Our target is a partial integrase sequence from Acetobacter: MLRVRGTTYHFRRIVPPTLRAALNRREIWVSLKTGYQNEARKRASLLHARTTELFMQTLSVLAEPDALSRLEGLRVSLRD

We start from this minibinder: SKKKKKIEKLLVKLIILQLKFLQKIIDALDEVASKGKGEGAKKKAEKKIKKAREEHEEAEEEILEELKEALQD

Co-folded model of the target and the binder:
């Protein structure tokens, strides 16, 4: 989600409820460091995909008994 | 229980580490794309990204190793 704060765009993502206590926050804010909307959209799309993968893989590891194979998926998603 | 809490703490550390790394990447790319500072700025940004990736991979590997050990117990 794009939001303007001052002269730059910011990415906002709501933290899944199960992770909020562990992260001690309800949402993530990341500065996109640009005032250009087209550039901001590209960076926000990347962050959205990455945080989605990160949240899904984290929840998967916490829920599944075979977490070791889930770790490899998490490592791959972190490499980009 | 105690094992699950340890795993949760390590995963939280990994999330925070990844978010910091992504912010560093965005910072370096912004210096190149929005300012047009020429060849020197591109080289400086590439060096920053390479250094940040090396530091991130080292820290990430330590956390992943601890996770692997915790999951095997």
């Amino acid at each position: 989600m794009l939001r303007v704060r001052g002269t730059t765009y910011h990415f906002r993502r709501i933290v899944p409820p199960t992770l909020r206590a562990a992260l001690n926050r309800r949402e993530i804010w990341v500065s996109l460091k640009t005032g250009y909307q087209n550039e901001a959209r590209k960076r926000a799309s990347l962050l959205h995909a990455r945080t989605t993968e990160l949240f899904m893989q984290t929840l998967s590891v916490l829920a599944e008994p075979d977490a070791l194979s889930r770790l490899e998926g998490l490592r791959v998603s972190l490499r980009d | 229980s105690k094992k699950k809490k340890k795993i949760e703490k390590l995963l939280v550390k990994l999330i925070i580490l990844q978010l910091k790394f992504l912010q560093k990447i965005i910072d370096a790319l912004d210096e190149v794309a929005s300012k047009g500072k020429g060849e020197g700025a591109k080289k400086k940004a590439e060096k920053k990204i390479k250094k940040a990736r090396e530091e991130h991979e080292e820290a990430e590997e330590e956390i992943l190793e601890e996770l692997k050990e915790a999951l095997q117990d």

Every structure and binding effect here is computed, and would need experiments to confirm it.

## Round 1

We begin with p.Glu61Ala/p.Leu67Phe, on the binder's second helix. The starting design has no reliable placement on the target, so we can't say what either residue touches. The computed outcome is negative for binding. The variant can't be placed either, leaving no contacts to explain why, and the start remains our working design.

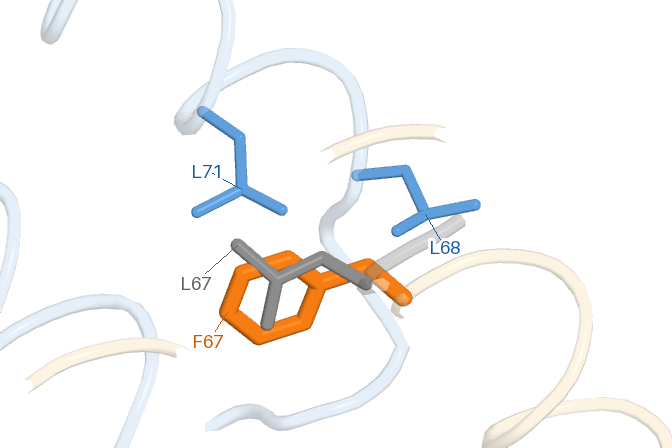
Here is p.Leu67Phe near target Leu68 and Leu71, with the old side chain gray, the new one orange and target residues blue. In every panel, a dashed line is a polar contact in that particular model; some don't hold up in repeat predictions, and the text doesn't count them.

## Round 2

Next, p.Asp30Ala removes a negative charge, its contacts unknown, from the first helix. The binder is predicted to be far tighter, and becomes the working design. We now have a credible complex, with Ala30 resting against target Lys33. Alanine favors a helix more than aspartate does and is easier to bury, either of which may explain the gain.

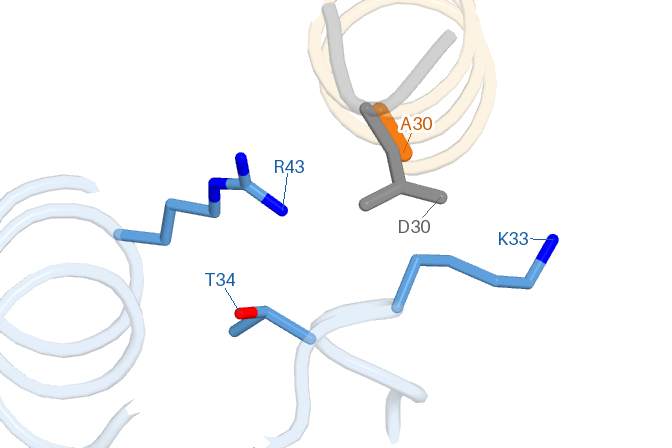
We see p.Asp30Ala with target Lys33, Thr34 and Arg43.

## Round 3

Near the end of the second helix, p.Leu71Glu replaces a leucine that touches Leu68 and Leu71 of the target. Against the working design, this variant loses heavily on predicted affinity. It no longer docks convincingly, probably because a charged carboxylate is costly to bury among leucines.

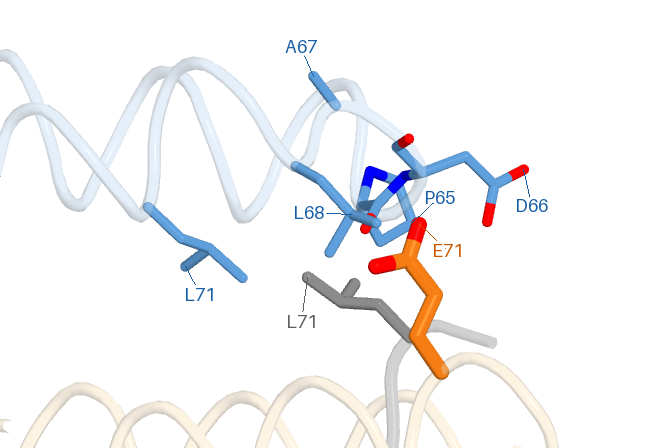
This is p.Leu71Glu beside target Ala67, Leu68 and Leu71.

## Round 4

With p.Phe21Ala/p.Leu67Phe, both helices change. Binder Phe21 lies against target Val76 and Leu78, and binder Leu67 against target Leu71. The change badly hurts modelled binding, and no dependable pose remains. Losing one ring may leave a gap, and adding the other may crowd the interface, but we can't separate the two.

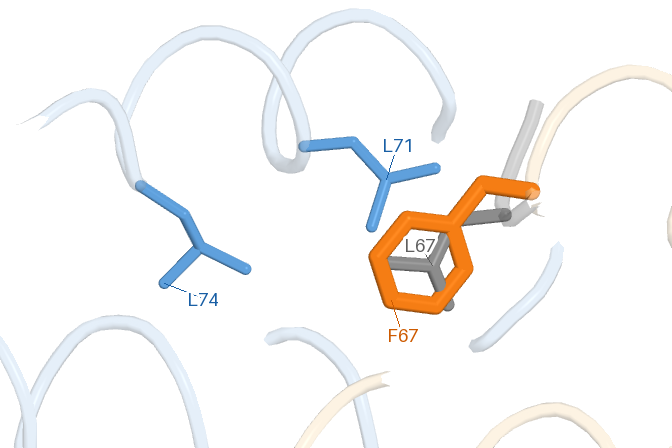
Here p.Leu67Phe appears with target Leu71 and Leu74.

## Round 5

On the first helix, p.Leu14Ala shortens a side chain that meets target Leu74. Computed against the working design, the result is negative for binding. Alanine only grazes target Leu78. Binder Gln18 also loses its hydrogen bond to the target's Leu74 backbone, and both it and binder Phe21 leave target Val76. The leucine seems to support its neighbors' contacts too.

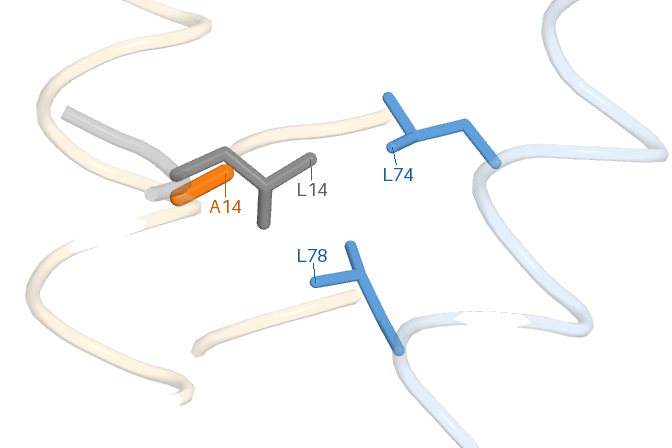
We see p.Leu14Ala with target Leu74 and Leu78.

## Round 6

Now take p.Leu64Val/p.Leu67Phe, on the second helix. Binder Leu64 sits against target Leu71, Leu74 and Arg75, while binder Leu67 shares that Leu71. The binder is expected to be much looser. Phe67 keeps its partner, but Val64 makes no lasting contact, and binder Gln18 and Phe21 lose the same contacts as last round. Valine may be too short, although the phenylalanine could share the blame.

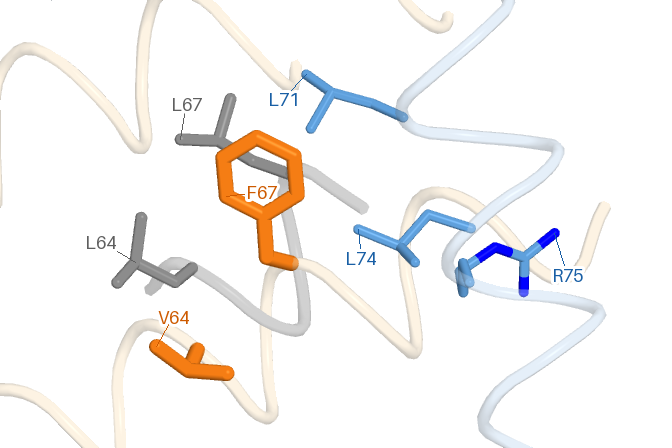
This is p.Leu64Val/p.Leu67Phe beside target Leu71, Leu74 and Arg75.

## Round 7

In p.Leu64Ile/p.Lys68Ala, that same binder Leu64 changes along with Lys68, which leans on target Leu68. Against the working design, the variant loses by a wide margin on computed affinity, and its placement becomes uncertain. Isoleucine, like valine, branches close to the backbone and may fit poorly here, but removing the lysine's contact could matter too.

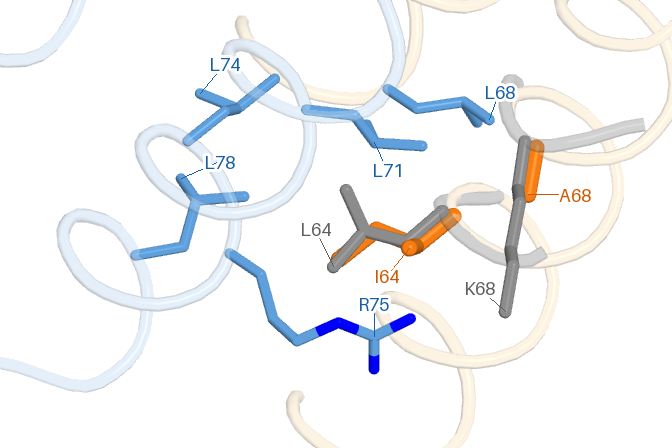
Here is p.Leu64Ile/p.Lys68Ala with target Leu68, Leu71, Leu74 and Arg75.

## Round 8

Back on the first helix, p.Leu22Ala trims a leucine lying against target Leu47 and Arg50. The change hurts predicted binding. Alanine merely brushes target Leu47 and Leu78. Elsewhere, binder Ile15 leaves target Leu54, binder Phe21 leaves target Val76, and binder Gln18 loses its hydrogen bond. Leucine's bulk probably helps seat the whole helix.

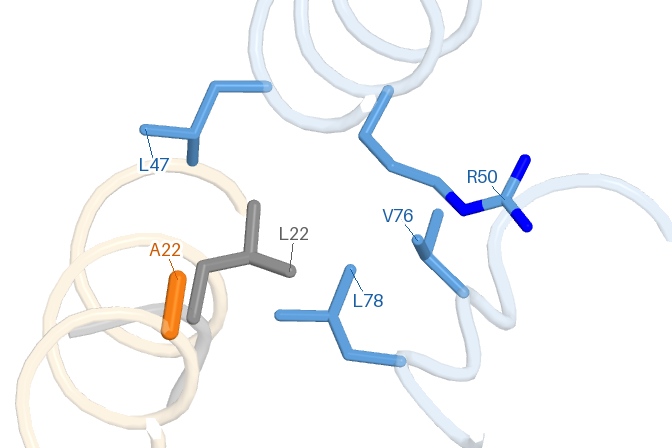
We see p.Leu22Ala with target Leu47, Arg50, Val76 and Leu78.

## Round 9

With p.Leu71Gly, we remove the binder side chain that touches target Leu68 and Leu71. The computed effect on binding is negative. Glycine scarcely reaches target Leu68, binder Gln72 loses that same partner, and binder Leu64 loses target Leu74. Together with the glutamate result, this suggests the position needs a hydrophobic side chain.

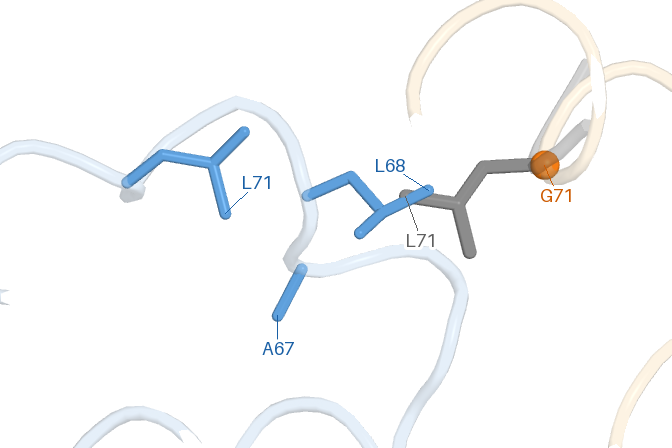
This is p.Leu71Gly near target Ala67, Leu68 and Leu71.

## Round 10

Consider p.Leu29Met/p.Leu64Phe. Binder Leu29 only skims target Arg43, while binder Leu64 meets target Leu71, Leu74 and Arg75. The prediction is a tighter binder, and both substitutions join the working design.

Met29 now settles against Arg43, and Phe64 keeps the leucine's partners while adding target Leu78. Binder Gln18 and Glu60 also reach Leu78, although Gln18 gives up its hydrogen bond and target Val76, and binder Leu14 leaves target Leu74. A flexible methionine and a broad ring plausibly fill space better, but neither gets the credit alone.

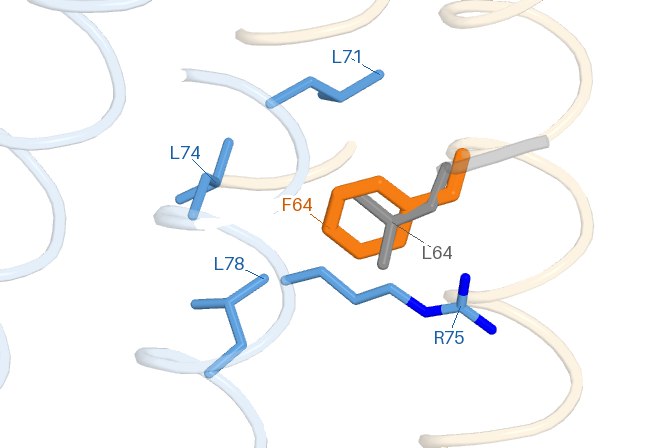
Here is p.Leu64Phe among target Leu71, Leu74, Arg75 and Leu78.

## Round 11

Next comes p.Ile26Trp/p.Phe64Trp. On the first helix, Ile26 touches target Leu32, Lys33, Arg43 and Leu47, while Phe64 holds the patch we just saw. Against the working design, this variant loses on predicted affinity.

Trp26 keeps its partners, but Trp64 and binder Gln18 lose target Leu78. The first helix also gains contacts with target Lys33, Leu46 and Phe55 and sheds others with Thr58 and Leu62. The larger rings may shift how the binder sits.

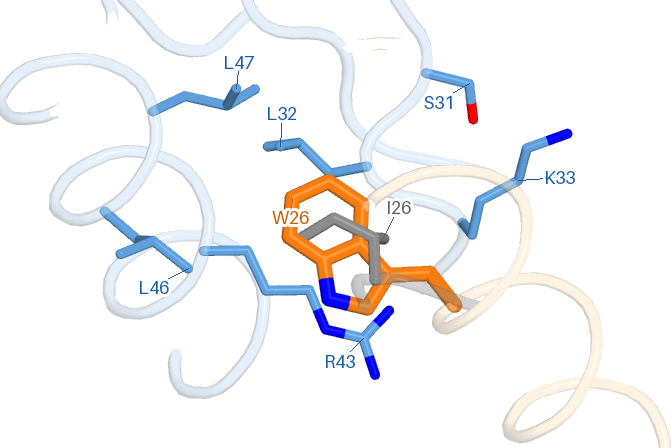
We see p.Ile26Trp with target Leu32, Lys33, Arg43 and Leu47.

## Round 12

In p.Glu60Gln/p.Phe64Tyr, both original residues touch target Leu78, and Phe64 also meets target Leu71, Leu74 and Arg75. The change is about neutral for modelled binding, so it isn't kept. Gln60 retains Leu78. Tyr64 loses it but hydrogen bonds to the backbone of Leu74 and Arg75, while binder Ile26 leaves target Lys33. The new bonds may only repay lost packing and the cost of shedding water.

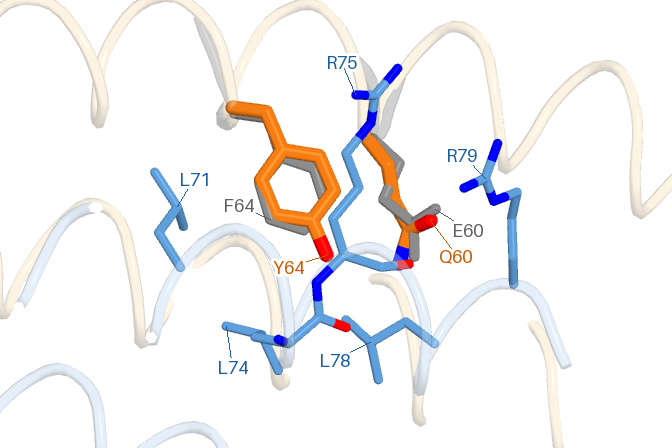
This is p.Glu60Gln/p.Phe64Tyr beside target Leu71, Leu74, Arg75 and Leu78.

## Round 13

Midway along the first helix, p.Leu19Ile reshapes a side chain touching target Ile28. Computed against the working design, binding is essentially flat, and leucine stays. Isoleucine keeps the contact, and binder Ile15 picks up target Phe55. Apparently either hydrophobic shape will do.

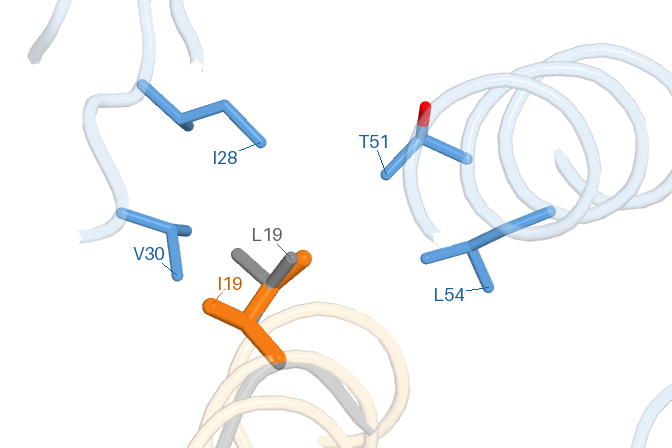
Here is p.Leu19Ile with target Ile28, Val30, Thr51 and Leu54.

## Round 14

Earlier in that helix, p.Glu8Asn replaces a glutamate lying across target Ala22 and Leu62. The binder is predicted to be looser than the working design. Asparagine loses Ala22 and hardly meets Leu62. Even a charged residue can pack through its carbon chain, and this shorter replacement may lack the reach.

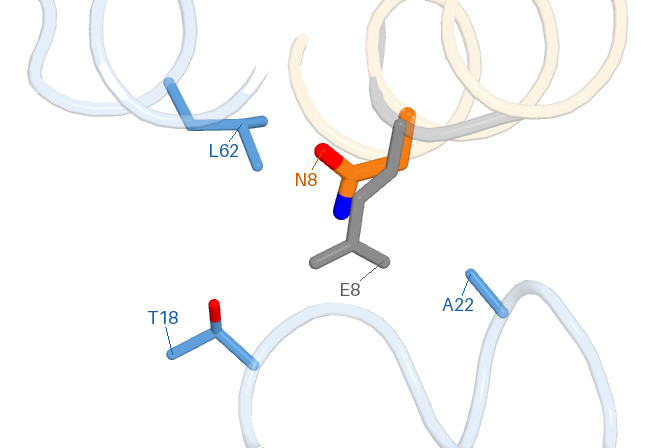
We see p.Glu8Asn near target Thr18, Ala22 and Leu62.

## Round 15

Now we have p.Gln18Met/p.Ile26Tyr. Binder Gln18 touches target Leu54 and Leu78, and binder Ile26 touches target Leu32, Lys33, Arg43 and Leu47. The variant loses heavily to the working design on computed affinity.

Met18 keeps Leu54 but trades Leu78 for target Arg50 and Thr51, and Tyr26 loses Leu47. Binder Ile15 swaps target Thr58 for Phe55, and binder Leu22 leaves Arg50. Either substitution could be pushing the helix into a poorer fit.

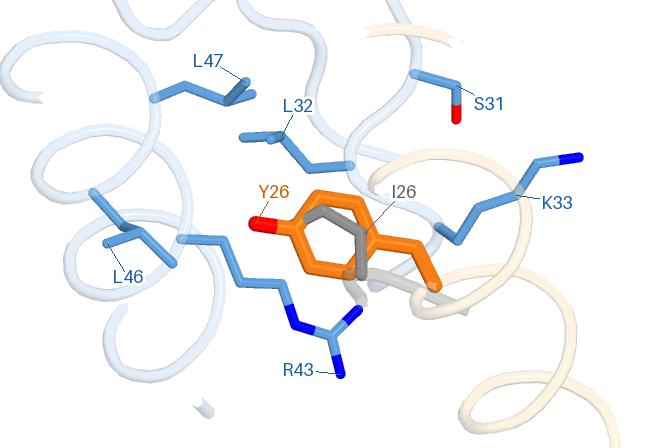
This is p.Ile26Tyr beside target Leu32, Lys33, Arg43 and Leu47.

## Round 16

On the second helix, take p.Glu57Lys/p.Leu71Ile. Binder Glu57 has no consistent target partner, while binder Leu71 now touches target Ala67, Leu68 and Leu71. The change helps predicted binding, and we carry both substitutions forward.

Ile71 keeps the same partners and Lys57 still has none, so local contacts don't explain the gain. Farther away, binder Lys4 gains target Leu62, and binder Leu14 gains target Leu74 and Leu78. Perhaps the pair subtly repositions the helices.

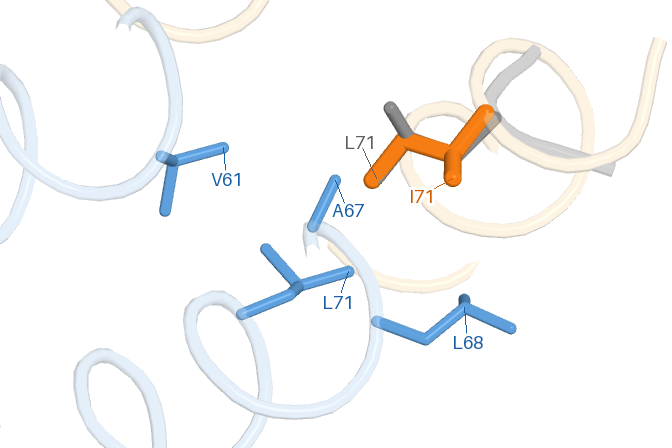
Here is p.Leu71Ile with target Val61, Ala67, Leu68 and Leu71.

## Round 17

With p.Glu8Ile/p.Lys9Gln, we change the glutamate on target Ala22 and Leu62, plus a neighbor with no stable target contact. The computed outcome is roughly flat, so the working design stands. Ile8 holds only Leu62, Gln9 stays unengaged, and the packing gained last round disappears. Isoleucine's greasy surface may compensate in a way asparagine's cannot.

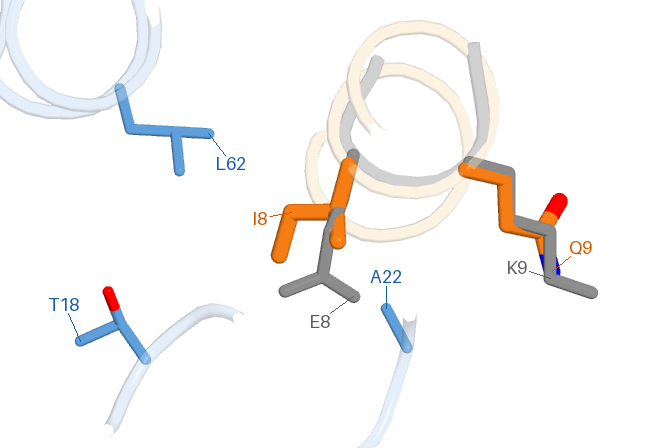
We see p.Glu8Ile/p.Lys9Gln with target Thr18, Ala22 and Leu62.

## Round 18

The pair p.Lys4Arg/p.Ile16Glu also sits on the first helix. Binder Lys4 rests on target Leu62 and hydrogen bonds to its backbone, while binder Ile16 meets target Leu23. Predicted binding is about on par with the working design, and neither substitution is kept. Arg4 preserves the bond without the packing, and Glu16 just skims Leu23. These contacts may be peripheral enough to tolerate change.

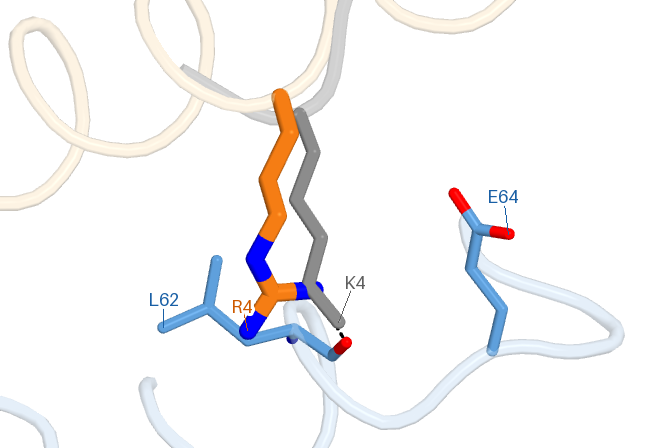
This is p.Lys4Arg near target Leu62 and Glu64.

## What this target wants

The best design comes from round 16 and carries p.Leu29Met/p.Asp30Ala/p.Glu57Lys/p.Leu64Phe/p.Leu71Ile. It has a confidently modelled interface and is predicted to bind far better than the start.

Here is its sequence: SKKKKKIEKLLVKLIILQLKFLQKIIDAMAEVASKGKGEGAKKKAEKKIKKAREEHKEAEEEIFEELKEAIQD

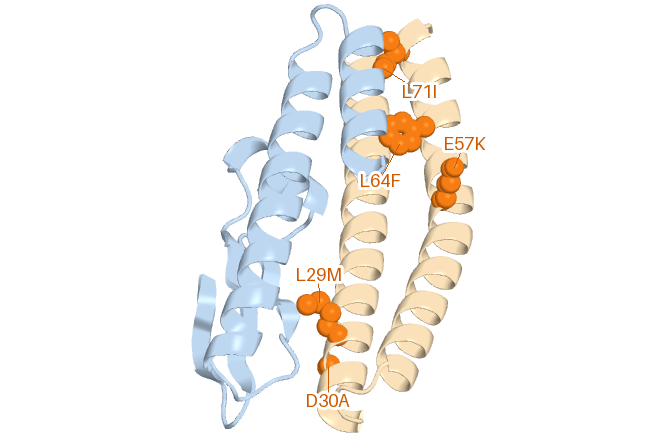
The whole complex shows the target in pale blue and the binder in pale orange, with side chains changed from the start as orange spheres.

The predictions favor two helices presenting well-fitted hydrophobic side chains to a leucine-rich surface. On the binder's first helix, Leu11, Val12 and Ile15 contribute contacts, though we haven't tested them. Positions 14 and 22 prefer leucine to alanine, and 19 accepts leucine or isoleucine. Gln18 and Ile26 are worth keeping, as is Phe21, although that evidence comes from paired substitutions. Position 8 prefers glutamate to asparagine, and the clearest single gain is alanine replacing aspartate at 30, against target Lys33.

On the second helix, the predictions favor phenylalanine at 64, leucine at 67 and isoleucine or leucine at 71, covering the target's stretch from Ala67 to Leu78. Remember that binder Phe64 arrives with Met29, and Ile71 with Lys57, so each pair shares its credit.

They argue against glutamate or glycine at binder position 71. Less certainly, they disfavor valine, isoleucine or tryptophan at 64, and large rings at 26 or 67. Extra bulk or hydrogen bonds don't guarantee a gain: the favored side chains reach the target's hydrophobic patches while letting their neighbors stay seated.